The starting design was a nanobody (VHH) directed at a PemK/MazF family toxin of a Gordonia type II toxin-antitoxin system, possibly a single domain of that protein. All structures, and every verdict on whether a mutation helped or hurt binding, came from computation rather than measurement.

Target: MFEWDLWPDRRTLRLCEPPRAVVVDMSVLDPTAGRPVGFAPSQVSLRVRAFGVRVEREMPARLVAWLQLCDGQWRALCELPIQSVNGVSRATVTLWVPPEAMRLPADSRTMP

Starting nanobody: EVQLVESGGGLVQAGGSLRLSCVASGITLKDHAMAWYRQPPGNERDWVATIFGSSTYYADSVKGRFTVSRDNAKNTLYLQMNSLEPEDTATYYCWDLQKMIWGQGTLVTVSS

Predicted structure:
């Protein structure tokens, strides 16, 4: 839950109300994102491979707002559902992503 | 109500140039994260470029060849495409990344 009433300068904030479905290109944030589990270093246990966080190259998210950083750059504030590889652990994280990591939702990719 | 209308597409020889336009109504473009996406025939839609304020962002495949810009007086977004290659053939879409709205697209065909 975001308390936007505590952010009075609306020139550095652009709300997306309601939040919008988007896709984040995780490889912009981490070049190793989306690598198959079988390419993990040999010292990574089978338990870690199964219970660790699944990171795909492209992950669905909810775009909540755009925020301007103090260097003038803009970031998309996104809520990102995550889960373990085996699916038994789930959470939602919030990330600030650069504009180049923003992709269109999967269902909009087939539009004429 | 908000509308985005793309134009400027057409047939062009490899090595040629085109400028695409996106006229907006119902929003003020300078206050929005705006992007160009393209959908090659039979393929998924790819990100091309984003402009937000004075900041511009480009996909690696178009850096140095494409320039995104905005004319605030005309409320129009532009994509200048130079050194066109057959791989640039696609329908190009103008997107508002805050409202998640888009236009009808304009077809660019680059022949060898």
């Amino acid at each position: 839950m975001f308390e936007w009433d505590l952010w009075p300068d609306r020139r550095t904030l652009r709300l997306c109300e309601p939040p919008r479905a988007v896709v984040v290109d995780m490889s912009v944030l981490d070049p190793t994102a989306g690598r198959p589990v079988g390419f993990a270093p040999s010292q990574v246990s089978l338990r870690v491979r199964a219970f660790g966080v699944r990171v795909e190259r492209e992950m669905p998210a909810r775009l909540v707002a755009w925020l301007q950083l103090c260097d003038g750059q803009w970031r998309a504030l996104c809520e990102l559902p995550i889960q373990s590889v085996n699916g038994v652990s789930r959470a939602t994280v919030t990330l600030w992503v650069p504009p180049e990591a923003m992709r269109l939702p999967a269902d909009s990719r087939t539009m004429p | 109500e908000v509308q985005l209308v793309e134009s400027g597409g057409g047939l062009v020889q490899a090595g040629g140039s085109l400028r695409l336009s996106c006229v907006a109504s119902g929003i003020t473009l300078k206050d929005h994260a705006m992007a160009w996406y393209r959908q090659p025939p039979g393929n998924e839609r790819d990100w091309v470029a984003t402009i937000f304020g004075s900041s511009t962002y480009y996909a690696d495949s178009v850096k140095g060849r494409f320039t995104v810009s905005r004319d605030n007086a005309k409320n129009t977004l532009y994509l200048q495409m130079n050194s066109l290659e057959p791989e640039d053939t696609a329908t190009y879409y103008c997107w508002d990344l805050q409202k998640m709205i888009w236009g009808q697209g304009t077809l660019v065909t680059v022949s060898s």

Residues are numbered sequentially along each chain, not by an antibody scheme, and all mutations are in the nanobody. In the starting model, A33 (CDR1), F52 (CDR2), and L97 and Q98 (CDR3) gathered around target W66. D31 formed a salt bridge with target R14, and M100 lay against target R20 and V22. The framework took part too, with Y37, R45, W47, W95 at the base of CDR3, and W102 covering the target's C-terminal stretch from E100 to M111.

The first trial, F52→S with Y57→E in CDR2, was predicted to be beneficial. F52 had rested against target W66 and W74, whereas the small serine met target P99. E57 gave up the tyrosine's hydrogen bond to target Q73 and sat by target E100, despite their like charges. The nanobody repositioned, bringing A33 to target P99 and T50 to target E100. Shedding aromatic bulk may have allowed a closer seat, though neither mutation was tested alone. This variant became the parent sequence.

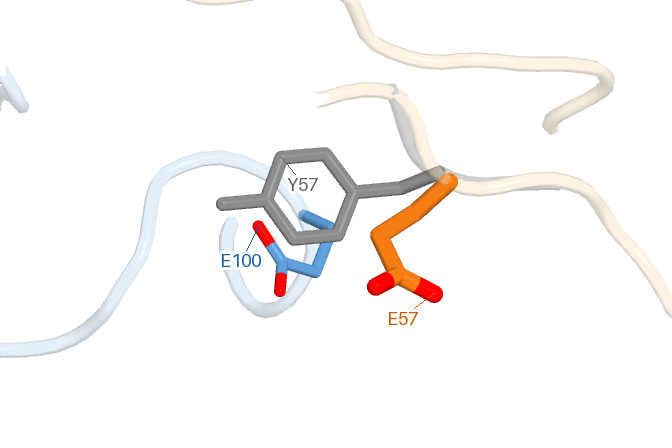
Y57→E beside target E100, with the old binder laid onto the new pose; in close-ups the old side chain is gray, the new one orange and target residues blue. These views use one predicted model apiece and draw its polar contacts as dashes; some don't hold up in repeat predictions, and the text doesn't count them.

Trial 2 combined S52→R, G53→S, S55→K and E57→I, and scored below the parent sequence. R52 gained a salt bridge to target E100 and a hydrogen bond to target Q73, but also approached the positive target R75. I57 removed the like-charge pairing, while S53 and K55 offered little or no contact. Repulsion or crowding at 52 may have outweighed the apparent gains.

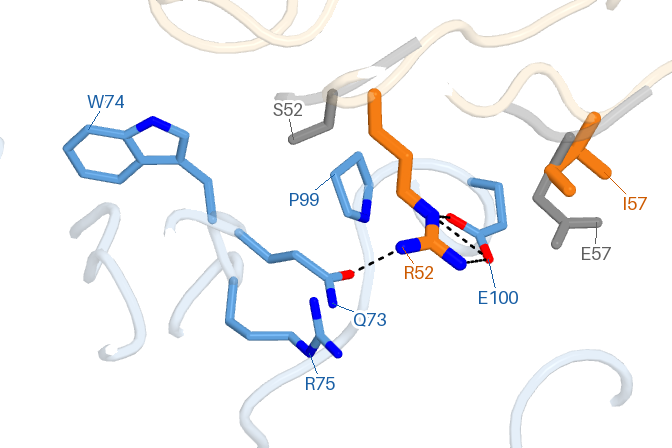
S52→R and E57→I with target Q73, W74, R75, P99 and E100.

S52→F with Q98→I, in trial 3, was computed to be strongly unfavorable. In the parent sequence, Q98 hydrogen-bonded to target R14 and lay against target W66 and W74. The variant could not be placed reliably, so the effect of restoring the ring could not be separated from that of replacing the amide.

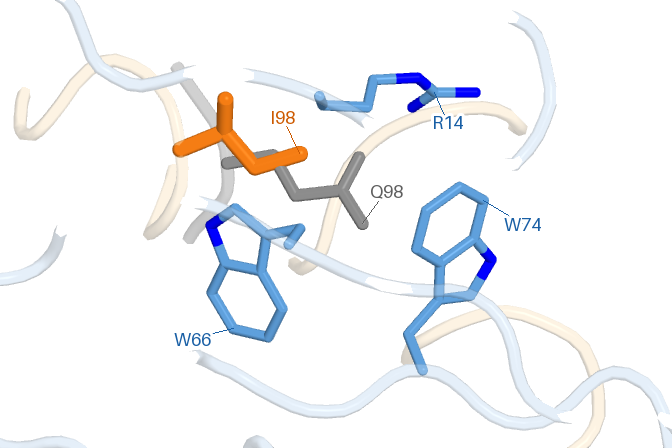
Q98→I with target R14, W66 and W74.

Trial 4 made A33→V, G53→T, S55→A and W95→E, a set expected to reduce affinity. V33 moved from target W66 and P99 to R14 and W74 as the nanobody reoriented. T53 touched nothing consistently, and A55 met target G72. W95 had covered target R103 and L104, but the glutamate engaged neither, and Y37 also let go of target L104. Losing hydrophobic cover over that loop was a plausible cause.

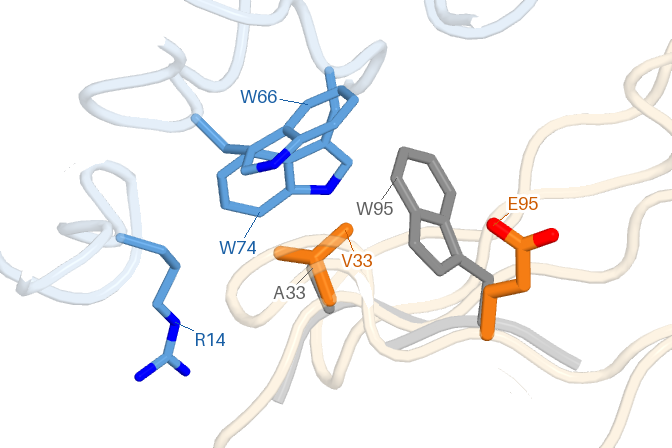
A33→V and W95→E with target R14, W66 and W74, the old binder laid onto the new pose.

In trial 5, the CDR3 pair L97→M and K99→G was predicted to be neutral. Methionine kept the leucine's contacts with target W66, P99 and M102, and the lysine had only grazed target R20. Hydrogen bonds from D31 and Q98 to target R14 disappeared without an evident net cost. The parent sequence was retained.

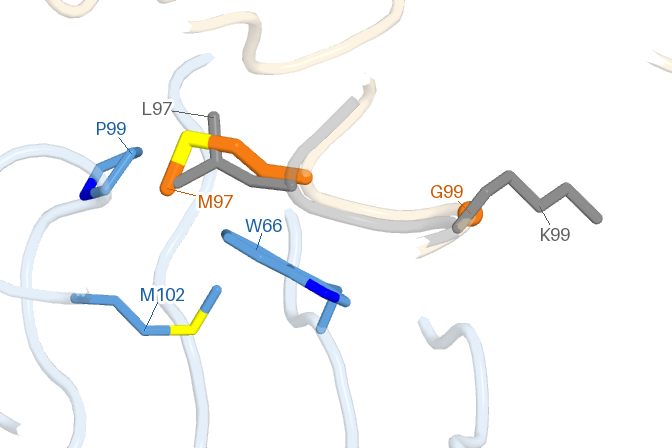
L97→M and K99→G with target W66, P99 and M102.

D31→V and S54→I followed in trial 6 and were predicted to be deleterious. V31 still reached target R14 through a backbone hydrogen bond and added one to target W74. I54 found no partner, and A33 slipped off target W66. An exposed hydrophobic side chain may have been a liability, but the contacts gave no clear explanation.

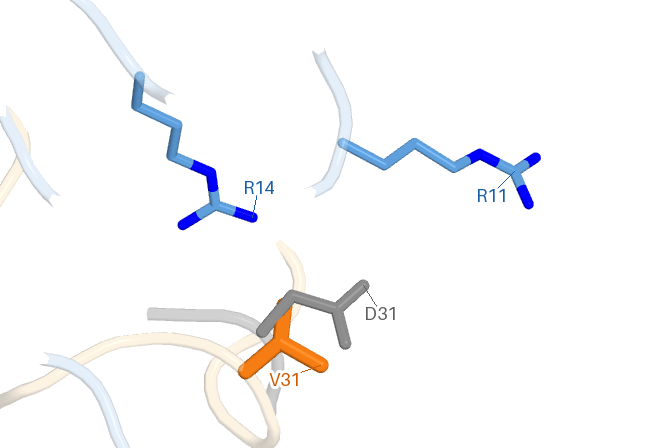
D31→V with target R11 and R14.

Trial 7, Q98→V with M100→G, scored far below the parent sequence and yielded no trustworthy complex. M100 had lain across target R20, V22 and L63. Glycine left no side chain there, while valine shortened the neighbor facing the target tryptophans, so CDR3 may have lost too much of its grip at once.

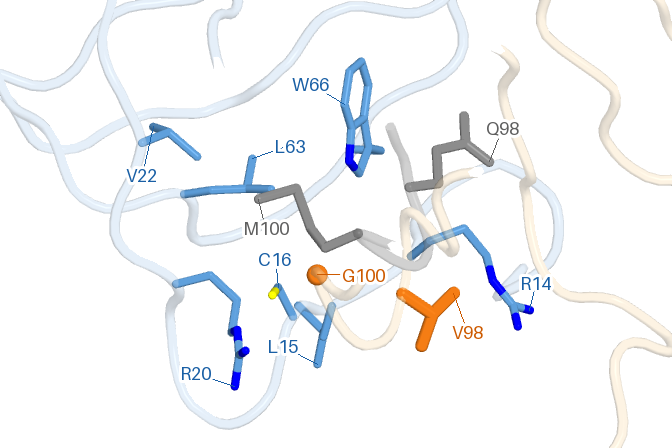
M100→G and Q98→V with target R14, L15, C16, R20, V22, L63 and W66.

For trial 8, S52→G, G53→F, S54→L and Q98→R were together expected to reduce affinity sharply. The binding mode was left uncertain. Arginine at 98 would bring a positive charge toward target R14, and CDR2 acquired bulk where it had only brushed target Q73. Either could have been disruptive.

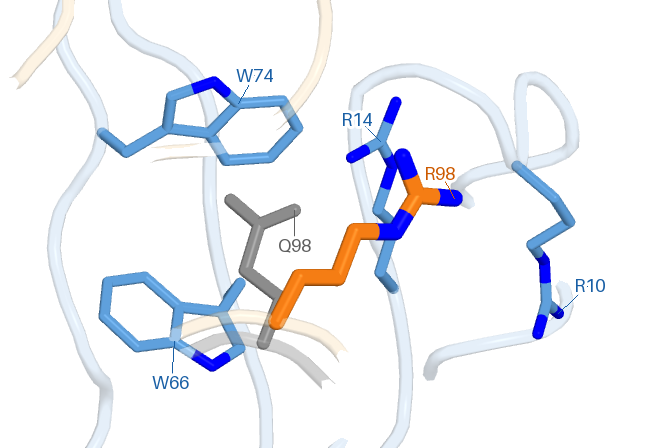
Q98→R with target R10, R14, W66 and W74, the variant laid onto the earlier design's pose.

Trial 9 paired E57→N with L97→M and was computed to be favorable. N57 stayed against target E100 without the opposing negative charge, and M97 again met target W66, P99 and M102. Framework E44 picked up target R109. Since L97→M had been part of a neutral pair, relief of repulsion at 57 was the likelier explanation, although it was not isolated. Both mutations entered the parent sequence.

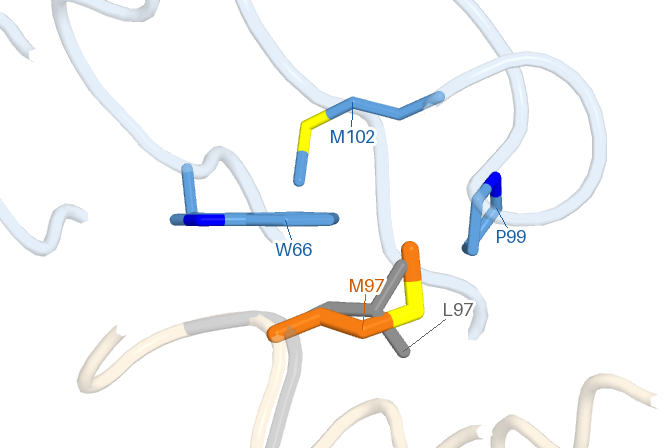
L97→M with target W66, P99 and M102.

A33→M, S52→R, M97→I and Q98→M made up trial 10, which was predicted to be strongly deleterious. No dependable pose emerged. All four positions had faced the patch around target W66 and P99, and longer side chains at 33 and 52 may have overfilled it.

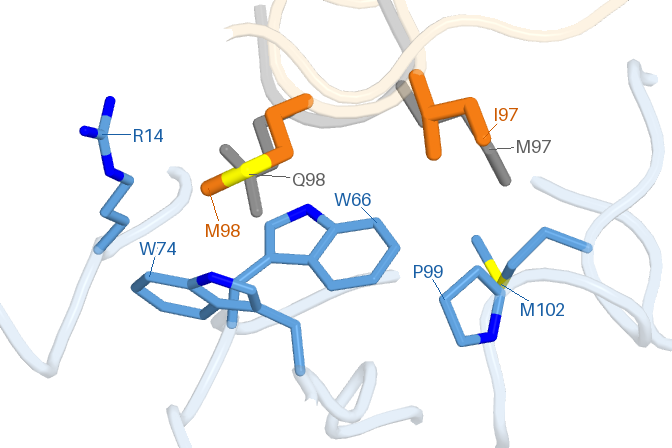
Q98→M and M97→I with target R14, W66, W74, P99 and M102.

In trial 11, S54→L, S55→L, N57→K and M97→R scored well below the parent sequence. Here too the complex was poorly defined. Lysine might have complemented target E100, but arginine at 97 would put a charge into the nonpolar site formed by target W66, P99 and M102, a plausible source of the loss.

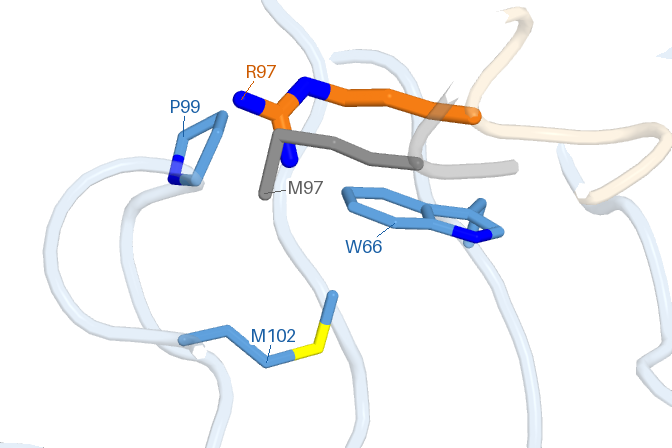
M97→R with target W66, P99 and M102.

Trial 12 restored two starting residues, S52→F and M97→L, and was expected to weaken affinity greatly. F52 left target P99 for W66 and W74, and the nanobody moved. L97 kept target W66, gaining a backbone hydrogen bond there, but lost target P99 and M102. D31 lost its backbone hydrogen bonds to target R14 and W74. Leucine had served in an earlier parent sequence, which cast more suspicion on the phenylalanine.

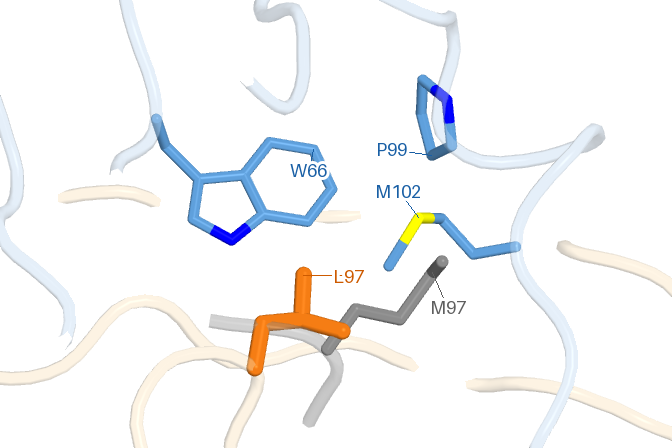
M97→L with target W66, P99 and M102.

With D31→P, S52→A, N57→K and Q98→K, trial 13 was computed to be highly unfavorable. A52 and K57 preserved contact with target P99 and E100, respectively, though the lysine formed no salt bridge. P31 and K98 both lost hydrogen bonds to target R14, and K98 also left target W74. A positive residue at 98 probably suited the arginine's neighborhood poorly.

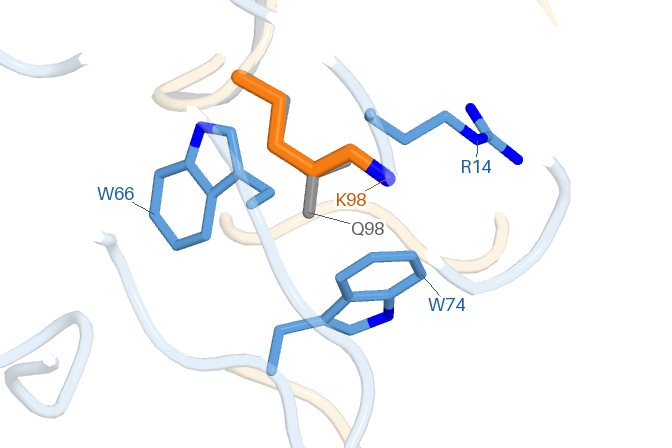
Q98→K with target R14, W66 and W74.

Trial 14 joined S52→F to M100→D and fell far below the parent sequence in score. Aspartate traded the methionine's nonpolar contact with target R20 and V22 for a possible charge pairing, but no credible pose showed whether one formed. Given the other losses involving F52, this said little about D100 itself.

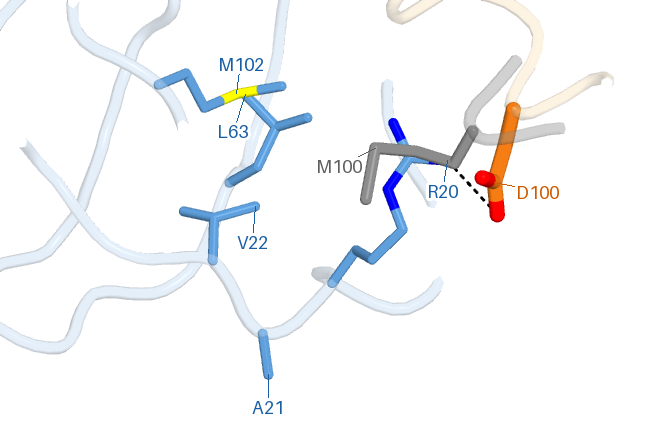
M100→D with target R20, A21, V22, L63 and M102.

S52→F and Q98→I returned in trial 15, now on the N57/M97 background, and were predicted to be markedly deleterious. F52 lay against target W74 and P99, while I98 retained only target W66, losing R14 and W74. M97 came off target W66, and D31 lost its hydrogen bond to target W74. The ring may have displaced its neighbors from the tryptophans.

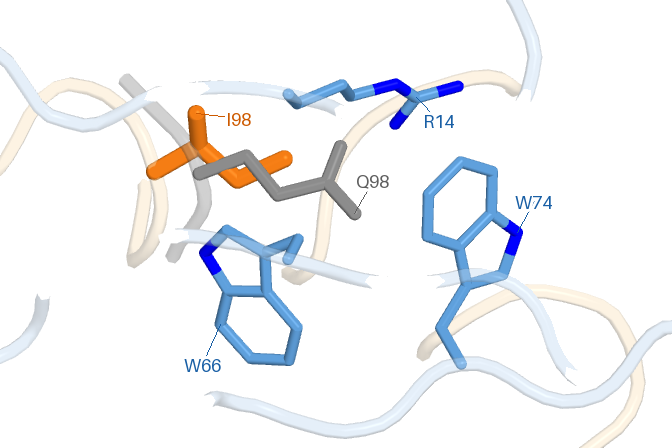
Q98→I with target R14, W66 and W74.

Trial 16 introduced D31→I, H32→L, M97→W and Q98→V, and scored below the parent sequence. W97 spread over target V22, W66, M102, R103 and L104, and V98 met target R14 and W74. However, the nanobody shifted, neither new CDR1 residue held the target, A33 left target W66 and T50 left target P99. K99 also came near the like-charged target R14. Broader contact at 97 seemed to come at the expense of the surrounding fit.

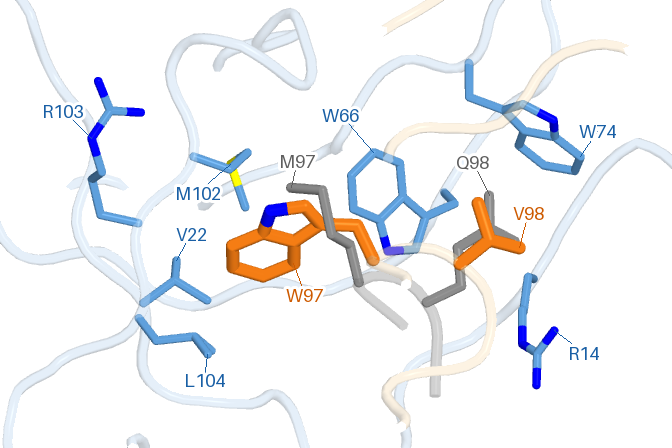
M97→W and Q98→V with target R14, V22, W66, W74, M102, R103 and L104.

D31→Y plus M97→H, trial 17, was expected to cause a large drop in affinity. The modelled arrangement was too uncertain to interpret. A polar ring may have been a poor substitute for methionine among target W66, P99 and M102, though added bulk at 31 could also have contributed.

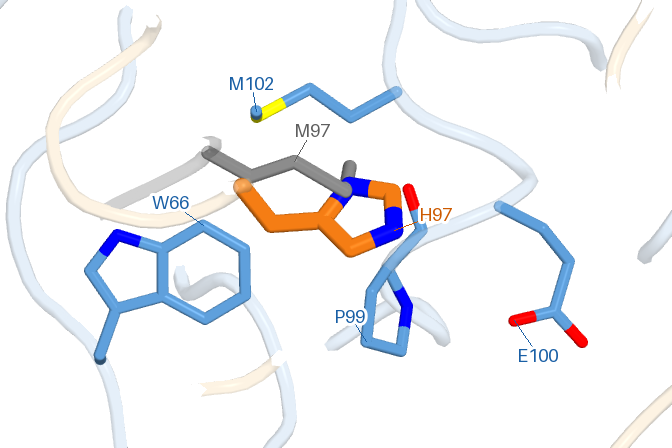
M97→H with target W66, P99, E100 and M102.

Trial 18 brought together T56→I, Q98→I, K99→G and M100→D, and was expected to enhance affinity. In an adjusted pose, I98 lay against target R14, W66 and W74, D100 formed a salt bridge with target R20, and M97 gained a backbone hydrogen bond to target W66. I56 and G99 had no lasting contacts, although dropping the lysine removed a positive charge near target R20. These gains apparently offset the lost hydrogen bonds to target R14 and A33's departure from target W66. Q98→I and M100→D had previously appeared only alongside F52, which further implicated that residue. No single mutation could be credited, and all four passed into the parent sequence.

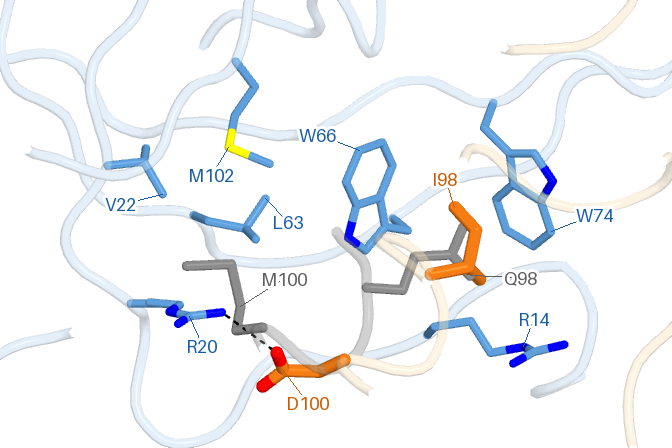
Q98→I and M100→D with target R14, R20, V22, L63, W66, W74 and M102.

In trial 19, S55→P with I98→L was computed to be very unfavorable. Like the serine, P55 only skimmed target E100. L98 kept target W66 and W74 but lost R14, while M97's hydrogen bond to target W66 and W102's contact with target M111 disappeared. Side-chain shape at 98 may have mattered, or proline may have constrained CDR2.

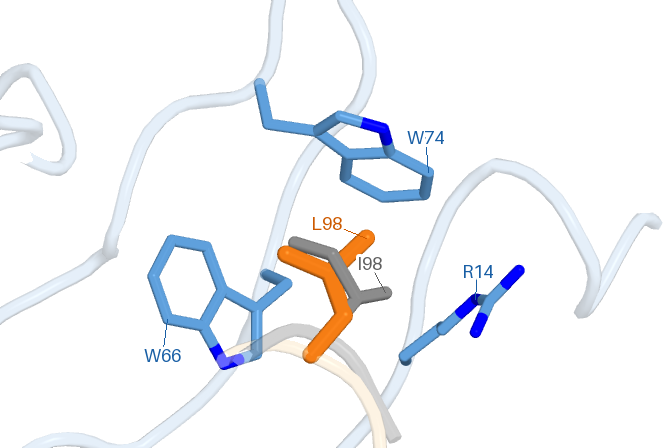
I98→L with target R14, W66 and W74.

The best design was therefore that of trial 18, which scored far above the start and had a confidently predicted interface. It carried F52→S, T56→I, Y57→N, L97→M, Q98→I, K99→G and M100→D.

Final nanobody: EVQLVESGGGLVQAGGSLRLSCVASGITLKDHAMAWYRQPPGNERDWVATISGSSINYADSVKGRFTVSRDNAKNTLYLQMNSLEPEDTATYYCWDMIGDIWGQGTLVTVSS

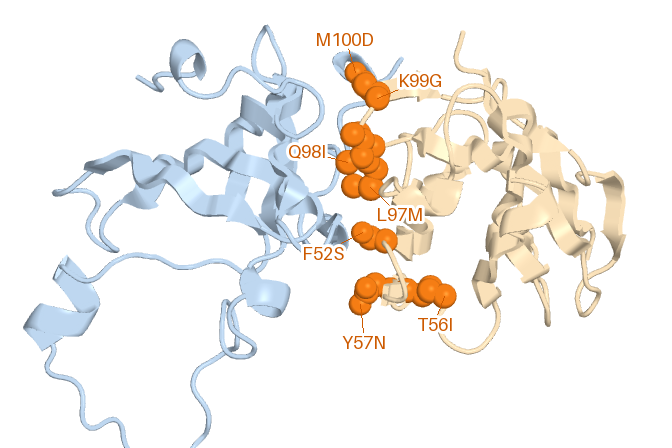
The whole final complex, with the target pale blue, the binder pale orange and side chains that differ from the start as orange spheres.

The predictions favored a CDR3 fitted to the target's strand residues: methionine or leucine at 97 against W66 and P99, isoleucine at 98 across R14, W66 and W74, and aspartate at 100 facing R20. The last two succeeded as part of a set, and glutamine at 98 and methionine at 100 were workable alternatives. Against the target's helical P99 and E100, the preference was for small residues at binder positions 33 and 52 and a neutral, polar asparagine at 57. Binder Y37, W95 and W102 supplied aromatic cover for the loop around target L104, and D31 provided a backbone hydrogen bond to target W74.

The changes to avoid, inferred from combined mutations, were phenylalanine or arginine at 52, positive charge at 97 or 98, rings at 97, loss of W95, and added hydrophobic bulk at 31 or 54. Overall, the models favored a close seat on target W66, W74 and P99 over extra contacts from any one large side chain.